# Designing a Minibinder Against the Chemotaxis Protein CheW

The starting design was a 66-residue, three-helix minibinder, and its target was CheW from an unclassified Spirochaetota bacterium.

Target: MLEEYNQDSAQYLSFYLAGKLFAFDVLKTREVLQYTNITPIPCTPPYVVGVLNLRGNVVTVMDLRVKFGLGDVSITDDTAIIIVEVNYEDEITVVGALVDGVKGVMRFEKDQIEPPPKIGMKLSADLINGIGKLDGNFVVMLNVDRVFSEEDLSFAKETLISHGEVFLDSASETVA

Starting binder: SELEEEAELRELKRAIQEYPLEVQDELLKALYEMAREAGKKVWALELKIMLIRVRKELRKQRRAQQ

In silico complex, binder last:
């Protein structure tokens, strides 16, 4: 199995939140979208932006700046949505993460990743796989499966069931 | 290997940049779809990021021409 294979590096999709560099494991990402109009869902936490229609599938979009307490998102030409696969209790839920912009895919060797600091971060260390060091920059490597809490995932599923027909009719997707 | 694929992708992106932006857009659309169909996740991610940047630049040029 791969656990015996000495693979000392992994690839991460890096992105910006409030001028700081974060990343998701590429294996947990499906694609990147240019920002598109998002159908809002009433009565949701402030970080739930709403839903979009991705090739016939409804995807809940969450604002990571708001979720992490970094402020409200300003929509710019750089604003993007990263579509990720969240594994919770052996079930995969597809979620969109609204971010300030995407930098690209970066490769980190194991010795380029340090444990997260326990002090001075707004984010719980449980959400962070590590801190990558590359080219004089620090990248906060997020654990996709922990960034979105069970409450977030359950709420999104419950909201879509309760409002699915309304949101599907008004959901939109921008490709071009 | 992954390192060889990274080098190939880097060279492809460099070659695409030599074309006019409208041509870059058409090439990137096609290459992105091929990468997605082939299950080449890193290629698809990088090509999509590049396509987004090309479209941003095209919008800037169109605004400057008004």
């Amino acid at each position: 199995m791969l656990e015996e294979y000495n693979q000392d590096s992994a690839q991460y999709l890096s992105f910006y939140l409030a001028g700081k560099l974060f990343a998701f494991d590429v294996l947990k990402t499906r694609e990147v979208l240019q920002y598109t109009n998002i159908t809002p869902i009433p009565c949701t936490p402030p970080y739930v932006v709403g839903v979009l229609n991705l090739r016939g599938n409804v995807v809940t979009v969450m604002d990571l700046r708001v979720k992490f307490g970094l402020g409200d998102v300003s929509i710019t030409d750089d604003t993007a949505i990263i579509i990720v696969e969240v594994n919770y209790e052996d079930e995969i839920t597809v979620v969109g993460a609204l971010v300030d912009g995407v930098k690209g895919v970066m490769r980190f060797e194991k010795d380029q990743i340090e444990p997260p600091p326990k002090i001075g971060m707004k984010l719980s260390a449980d959400l962070i796989n590590g801190i990558g060091k590359l080219d004089g920059n620090f990248v906060v490597m997020l654990n996709v499966d922990r960034v979105f809490s069970e409450e977030d995932l359950s709420f999104a599923k419950e909201t879509l069931i309760s409002h699915g027909e309304v949101f599907l009719d008004s959901a939109s997707e921008t490709v071009a | 290997s992954e390192l060889e694929e990274e080098a190939e992708l880097r060279e492809l992106k460099r070659a695409i940049q030599e074309y006019p932006l409208e041509v870059q857009d058409e090439l990137l659309k096609a290459l992105y779809e091929m990468a997605r169909e082939a299950g080449k996740k890193v290629w698809a991610l990088e090509l999509k990021i590049m396509l987004i940047r090309v479209r941003k630049e095209l919008r800037k040029q169109r605004r400057a021409q008004q």

All structures and effects on binding described here came from computation, not experiment.

The binder lay with its third helix across a site formed mostly by strands. At one end of this helix, Lys41 hydrogen-bonded to the target backbone. In the middle, Val42, Leu45, Ile49 and Ile52 packed against the target, while Glu46, Lys48 and Arg53 made further backbone hydrogen bonds. At the far end, Lys56, Arg59 and Arg63 formed salt bridges with a target loop carrying Asp77 and Asp78. From the first helix, Glu2 and Glu6 paired with the target's Arg107.

Each trial was compared with the parent sequence, meaning the best design up to that point.

## Trial 1: Leu45→His

With Leu45→His, the binder was predicted to bind far less strongly, and the mutation was discarded. In the third helix, Leu45 had packed against the target's Val26, Glu31 and Val105. The variant could not be placed on the target with confidence, so its contacts were unknown. A rigid, polar ring was probably a poor substitute for leucine beside the valines.

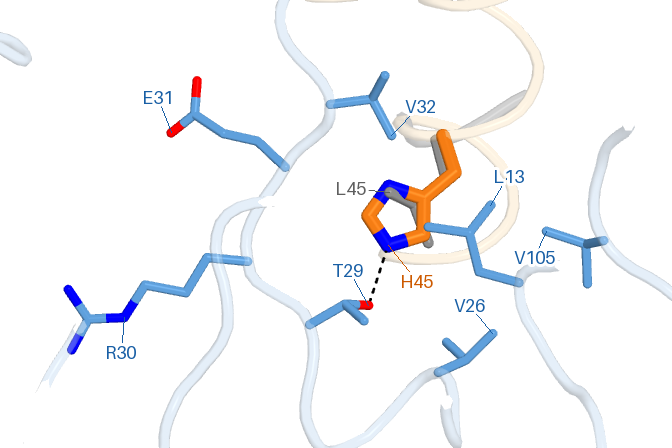
Leu45→His near target Val26, Glu31 and Val105, with the old side chain in gray, the new one in orange and target residues in blue. Dashes in these pictures mark polar contacts in a single prediction; some don't hold up in repeat predictions, and the text doesn't count them.

## Trial 2: Ile52→Val

The mutation Ile52→Val led to a decline in predicted binding and was dropped. Both side chains packed against the target's Gln34 from the third helix. Valine is one carbon shorter, so it presumably covered less surface while keeping the same partner.

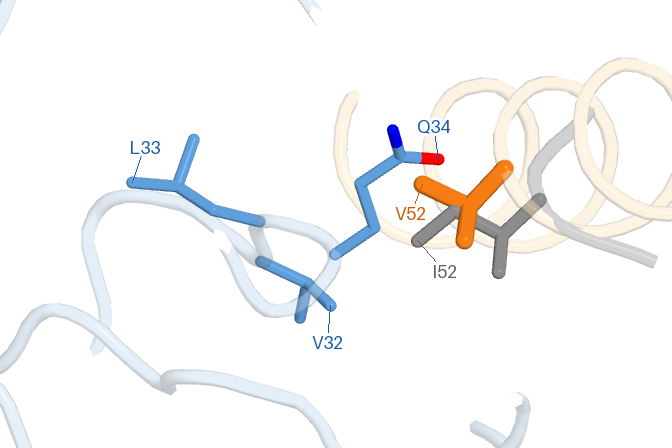
Ile52→Val beside target Val32, Leu33 and Gln34.

## Trial 3: Arg63→Glu

For Arg63→Glu, computed affinity was similar to that of the parent sequence, which was retained. The salt bridge to the target's Asp77 disappeared, and glutamate found no lasting partner. This bridge near the binder's C-terminus apparently added little, perhaps because it was exposed to water and Arg59 also paired with that aspartate.

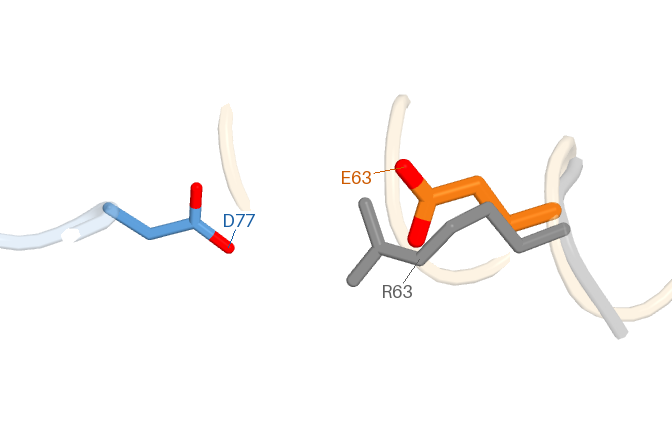
Arg63→Glu with target Asp77.

## Trial 4: Leu45→Phe

The Leu45→Phe variant's affinity was estimated to be lower than that of the parent sequence, so leucine stayed. Phenylalanine kept the contacts with the target's Val26, Glu31 and Val105 and also reached Leu13, Thr29, Arg30 and Val32. Touching more residues did not guarantee a better fit. Together with the histidine result, this suggested that the site accommodated a branched aliphatic side chain better than a flat ring, particularly a polar one.

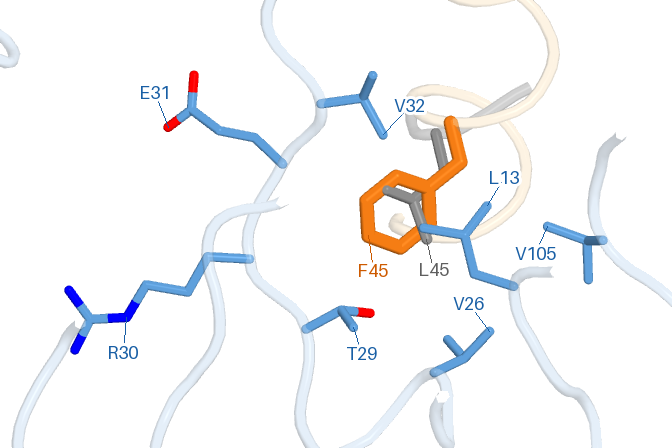
Leu45→Phe among target Leu13, Val26, Thr29, Arg30, Glu31, Val32 and Val105.

## Trial 5: Lys41→His

The Lys41→His variant was predicted to bind about as well as the parent sequence and was not adopted. Lysine had packed against the target's Val26 and Thr29 and hydrogen-bonded to the backbone of Leu27 and Thr29. Histidine bonded to the backbone of Val26 and Thr29 and rested against Arg30. Both side chains can donate hydrogen bonds to carbonyl oxygens, which may explain the even exchange.

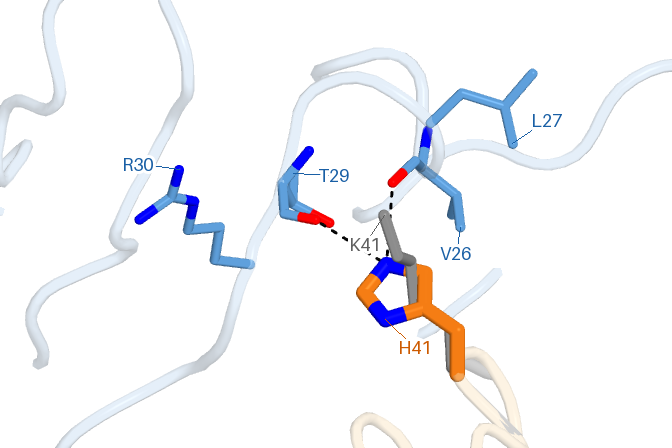
Lys41→His near target Val26, Leu27, Thr29 and Arg30.

## Trial 6: Ile52→Met

Given Ile52→Met, the binder was expected to bind more strongly, and this variant became the parent sequence. Isoleucine had touched only the target's Gln34, whereas methionine also lay against Val32 and Leu33. Its long, flexible side chain probably let it settle along this strand. Predicted binding thus rose with reach, from valine through isoleucine to methionine.

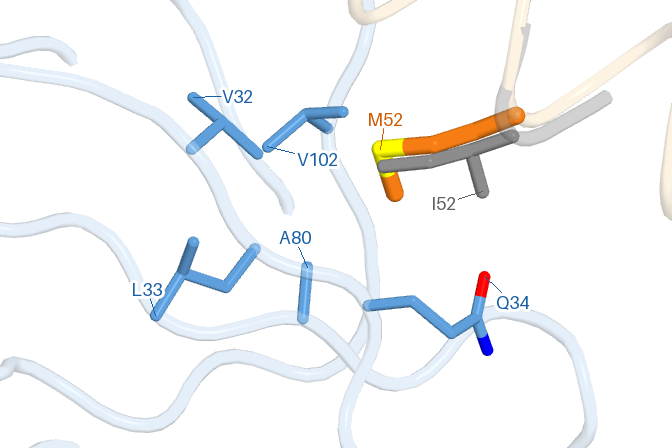
Ile52→Met with target Val32, Leu33, Gln34, Ala80 and Val102.

## Trial 7: Glu2→Gln

The mutation Glu2→Gln made essentially no difference to modelled binding and was set aside. Glutamate had packed against the target's Arg107 and formed a salt bridge with it, while the neutral glutamine only grazed Gln7 and Gln11. The binder's Glu6, a turn further along the first helix, may have been a sufficient partner for the arginine.

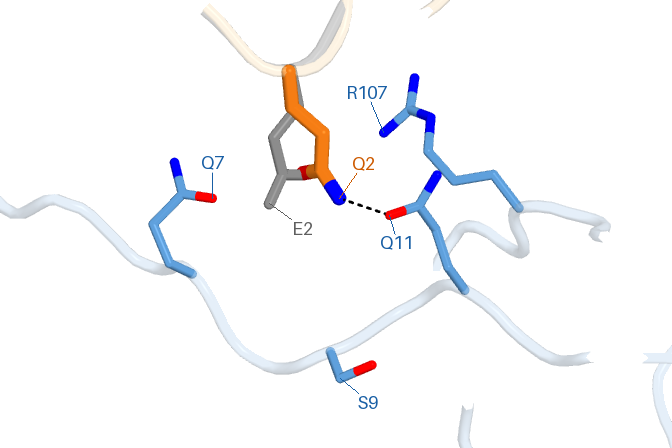
Glu2→Gln near target Gln7, Ser9, Gln11 and Arg107.

## Trial 8: Glu18→Gln

Predicted affinity with Glu18→Gln was similar to that of the parent sequence, which remained in place. Neither side chain at this first-helix position engaged the target, so removing the charge had no interaction to disturb.

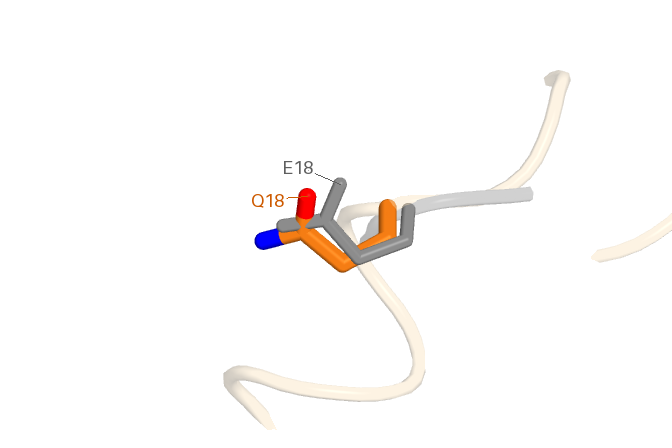
Glu18→Gln, with no target residue close enough to show.

## Trial 9: Asp25→Ala

The Asp25→Ala variant's affinity was estimated to be close to that of the parent sequence, and it was not kept. This second-helix position made no stable contact with the target before or after. Alanine generally suits a helix better than aspartate, but no benefit to binding emerged.

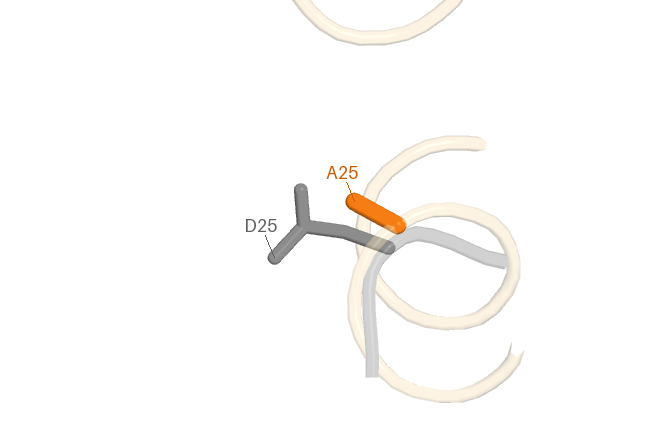
Asp25→Ala, with no target residue nearby.

## Trial 10: Lys41→Glu + Arg59→Ile

The Lys41→Glu + Arg59→Ile variant was predicted to bind worse, and both mutations were rejected. Glu41 lost lysine's backbone hydrogen bonds and merely brushed the target's Val26 and Leu27. Unlike lysine or histidine, a carboxylate cannot donate a hydrogen bond to a carbonyl. Further along the helix, Ile59 gave up the salt bridge to the target's Asp77 and gained nothing in return. Either loss, or both, could have caused the decline.

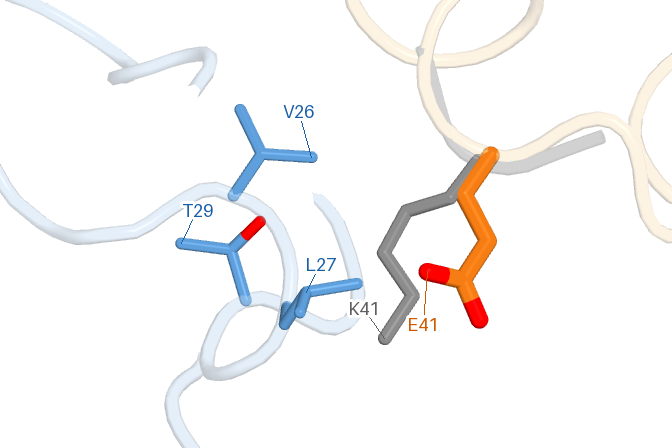
Lys41→Glu beside target Val26, Leu27 and Thr29.

## Trial 11: Gln17→Ala

With Gln17→Ala, the binder was expected to bind about as strongly as before, and the parent sequence stood. Like its neighbor Glu18, this first-helix residue had no persistent contact with the target, and shortening it created none.

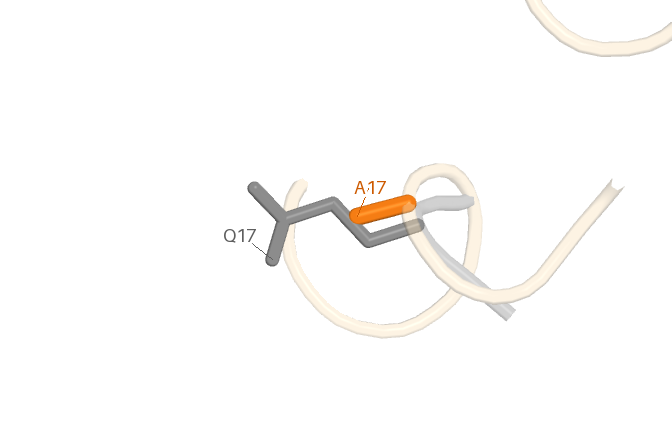
Gln17→Ala, with no target residue in range.

## Trial 12: Arg36→Lys + Met52→Ile

The combination Arg36→Lys + Met52→Ile brought a decline in computed binding and was discarded. In the second helix, Lys36 kept a positive charge close to the target's Arg55, just as arginine had. Ile52 retained the contact with the target's Gln34 but lost Val32 and Leu33. Elsewhere, the binder's Arg53 gained a hydrogen bond to the backbone of target Val102, and Lys41 stopped packing against target Thr29. Because the sixth trial had isolated methionine's advantage, its removal was the likelier cause, although Lys36 was never tested alone.

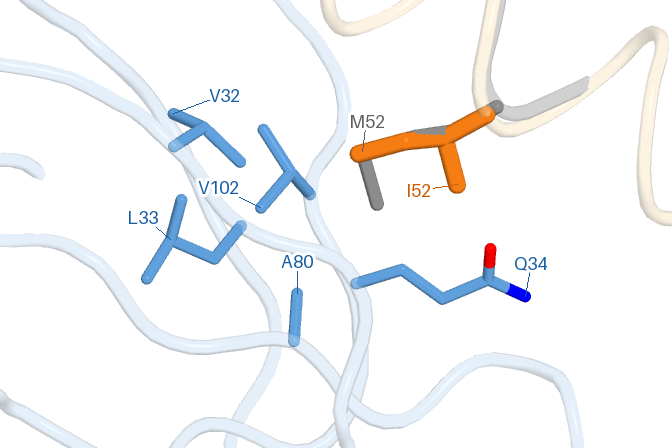
Met52→Ile with target Val32, Leu33, Gln34, Ala80 and Val102.

## Trial 13: Ser1→Asn

For Ser1→Asn, modelled affinity was similar to that of the parent sequence, and serine was retained. The mutation exchanged one small polar residue for another at the N-terminus, where neither held on to the target.

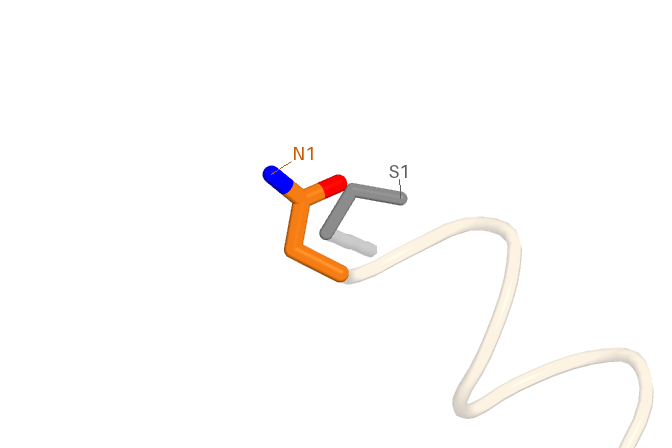
Ser1→Asn, with no target residue close by.

## Trial 14: Tyr19→Glu + Met34→Lys

The Tyr19→Glu + Met34→Lys variant's affinity was estimated to be higher, and it became the parent sequence. Position 19 lay in the loop after the first helix and position 34 in the second helix. Neither made a stable contact with the target before or after, so the contacts did not explain the gain. The charged side chains may have influenced the binder's own fold, but their separate contributions were unknown.

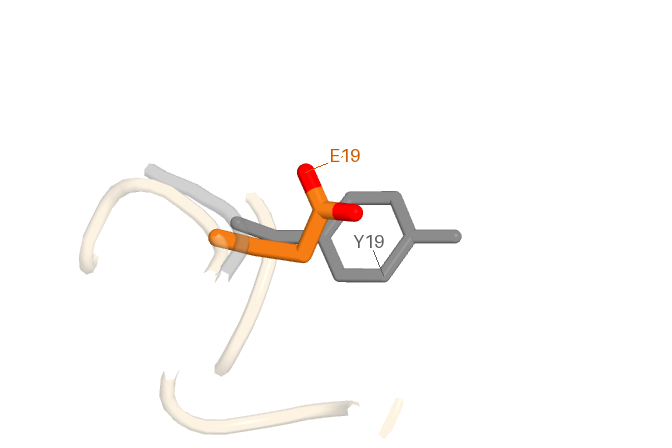
Tyr19→Glu, with no target residue near enough to draw.

## Trial 15: Ala44→Phe

The Ala44→Phe variant was predicted to bind about as well as the parent sequence and was not carried forward. Alanine had made no lasting contact from this third-helix position, whereas phenylalanine packed against the target's Glu31. The binder's Lys48 gained a salt bridge to that glutamate, Glu6 packed against target Arg107 and Leu45 against target Thr29, while Arg36 ceased packing against target Arg55. The added contacts gave no net benefit, possibly because a glutamate offers an aromatic ring little hydrophobic surface.

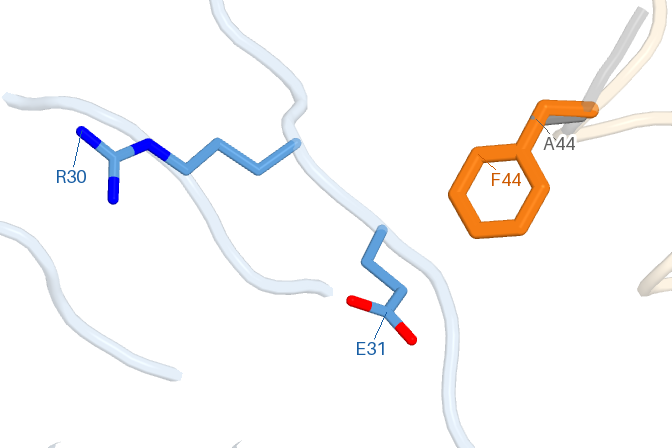
Ala44→Phe beside target Arg30 and Glu31.

## The final design

The best design carried Tyr19→Glu + Met34→Lys + Ile52→Met. Its predicted binding was far better than that of the starting design, and its interface was modelled with confidence.

Final binder: SELEEEAELRELKRAIQEEPLEVQDELLKALYEKAREAGKKVWALELKIMLMRVRKELRKQRRAQQ

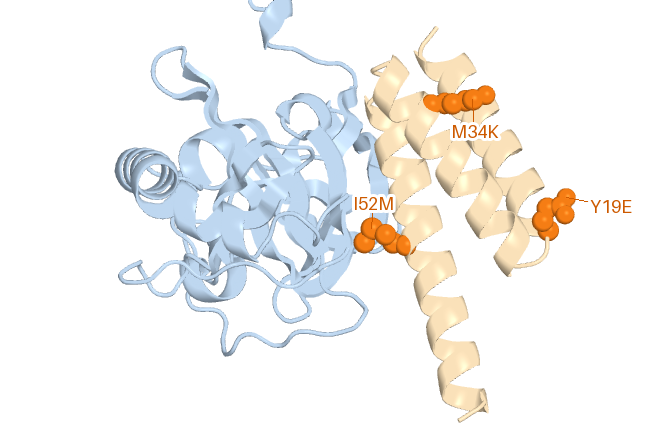
The final complex, with the target in pale blue, the binder in pale orange and side chains that differ from the start as orange spheres.

## What the target wants from a binder

The predictions favored a helix laid across CheW's strands, with well-fitted nonpolar side chains at its center. Binder position 45 did best with leucine against target Val26, Glu31 and Val105, and position 52 with methionine along target Val32, Leu33 and Gln34. Position 41 appeared to suit a hydrogen-bond donor, either lysine or histidine. Binder residues Glu6, Val42, Glu46, Lys48, Ile49, Arg53 and Lys56 also contacted the target in the final model, but were never varied.

At the edges, the salt bridges from binder Glu2 and Arg63 were individually dispensable. Away from the interface, Glu19 and Lys34 were favored as a pair. The predictions argued against histidine or phenylalanine at position 45, shorter branched residues at position 52, and glutamate at position 41 combined with isoleucine at position 59.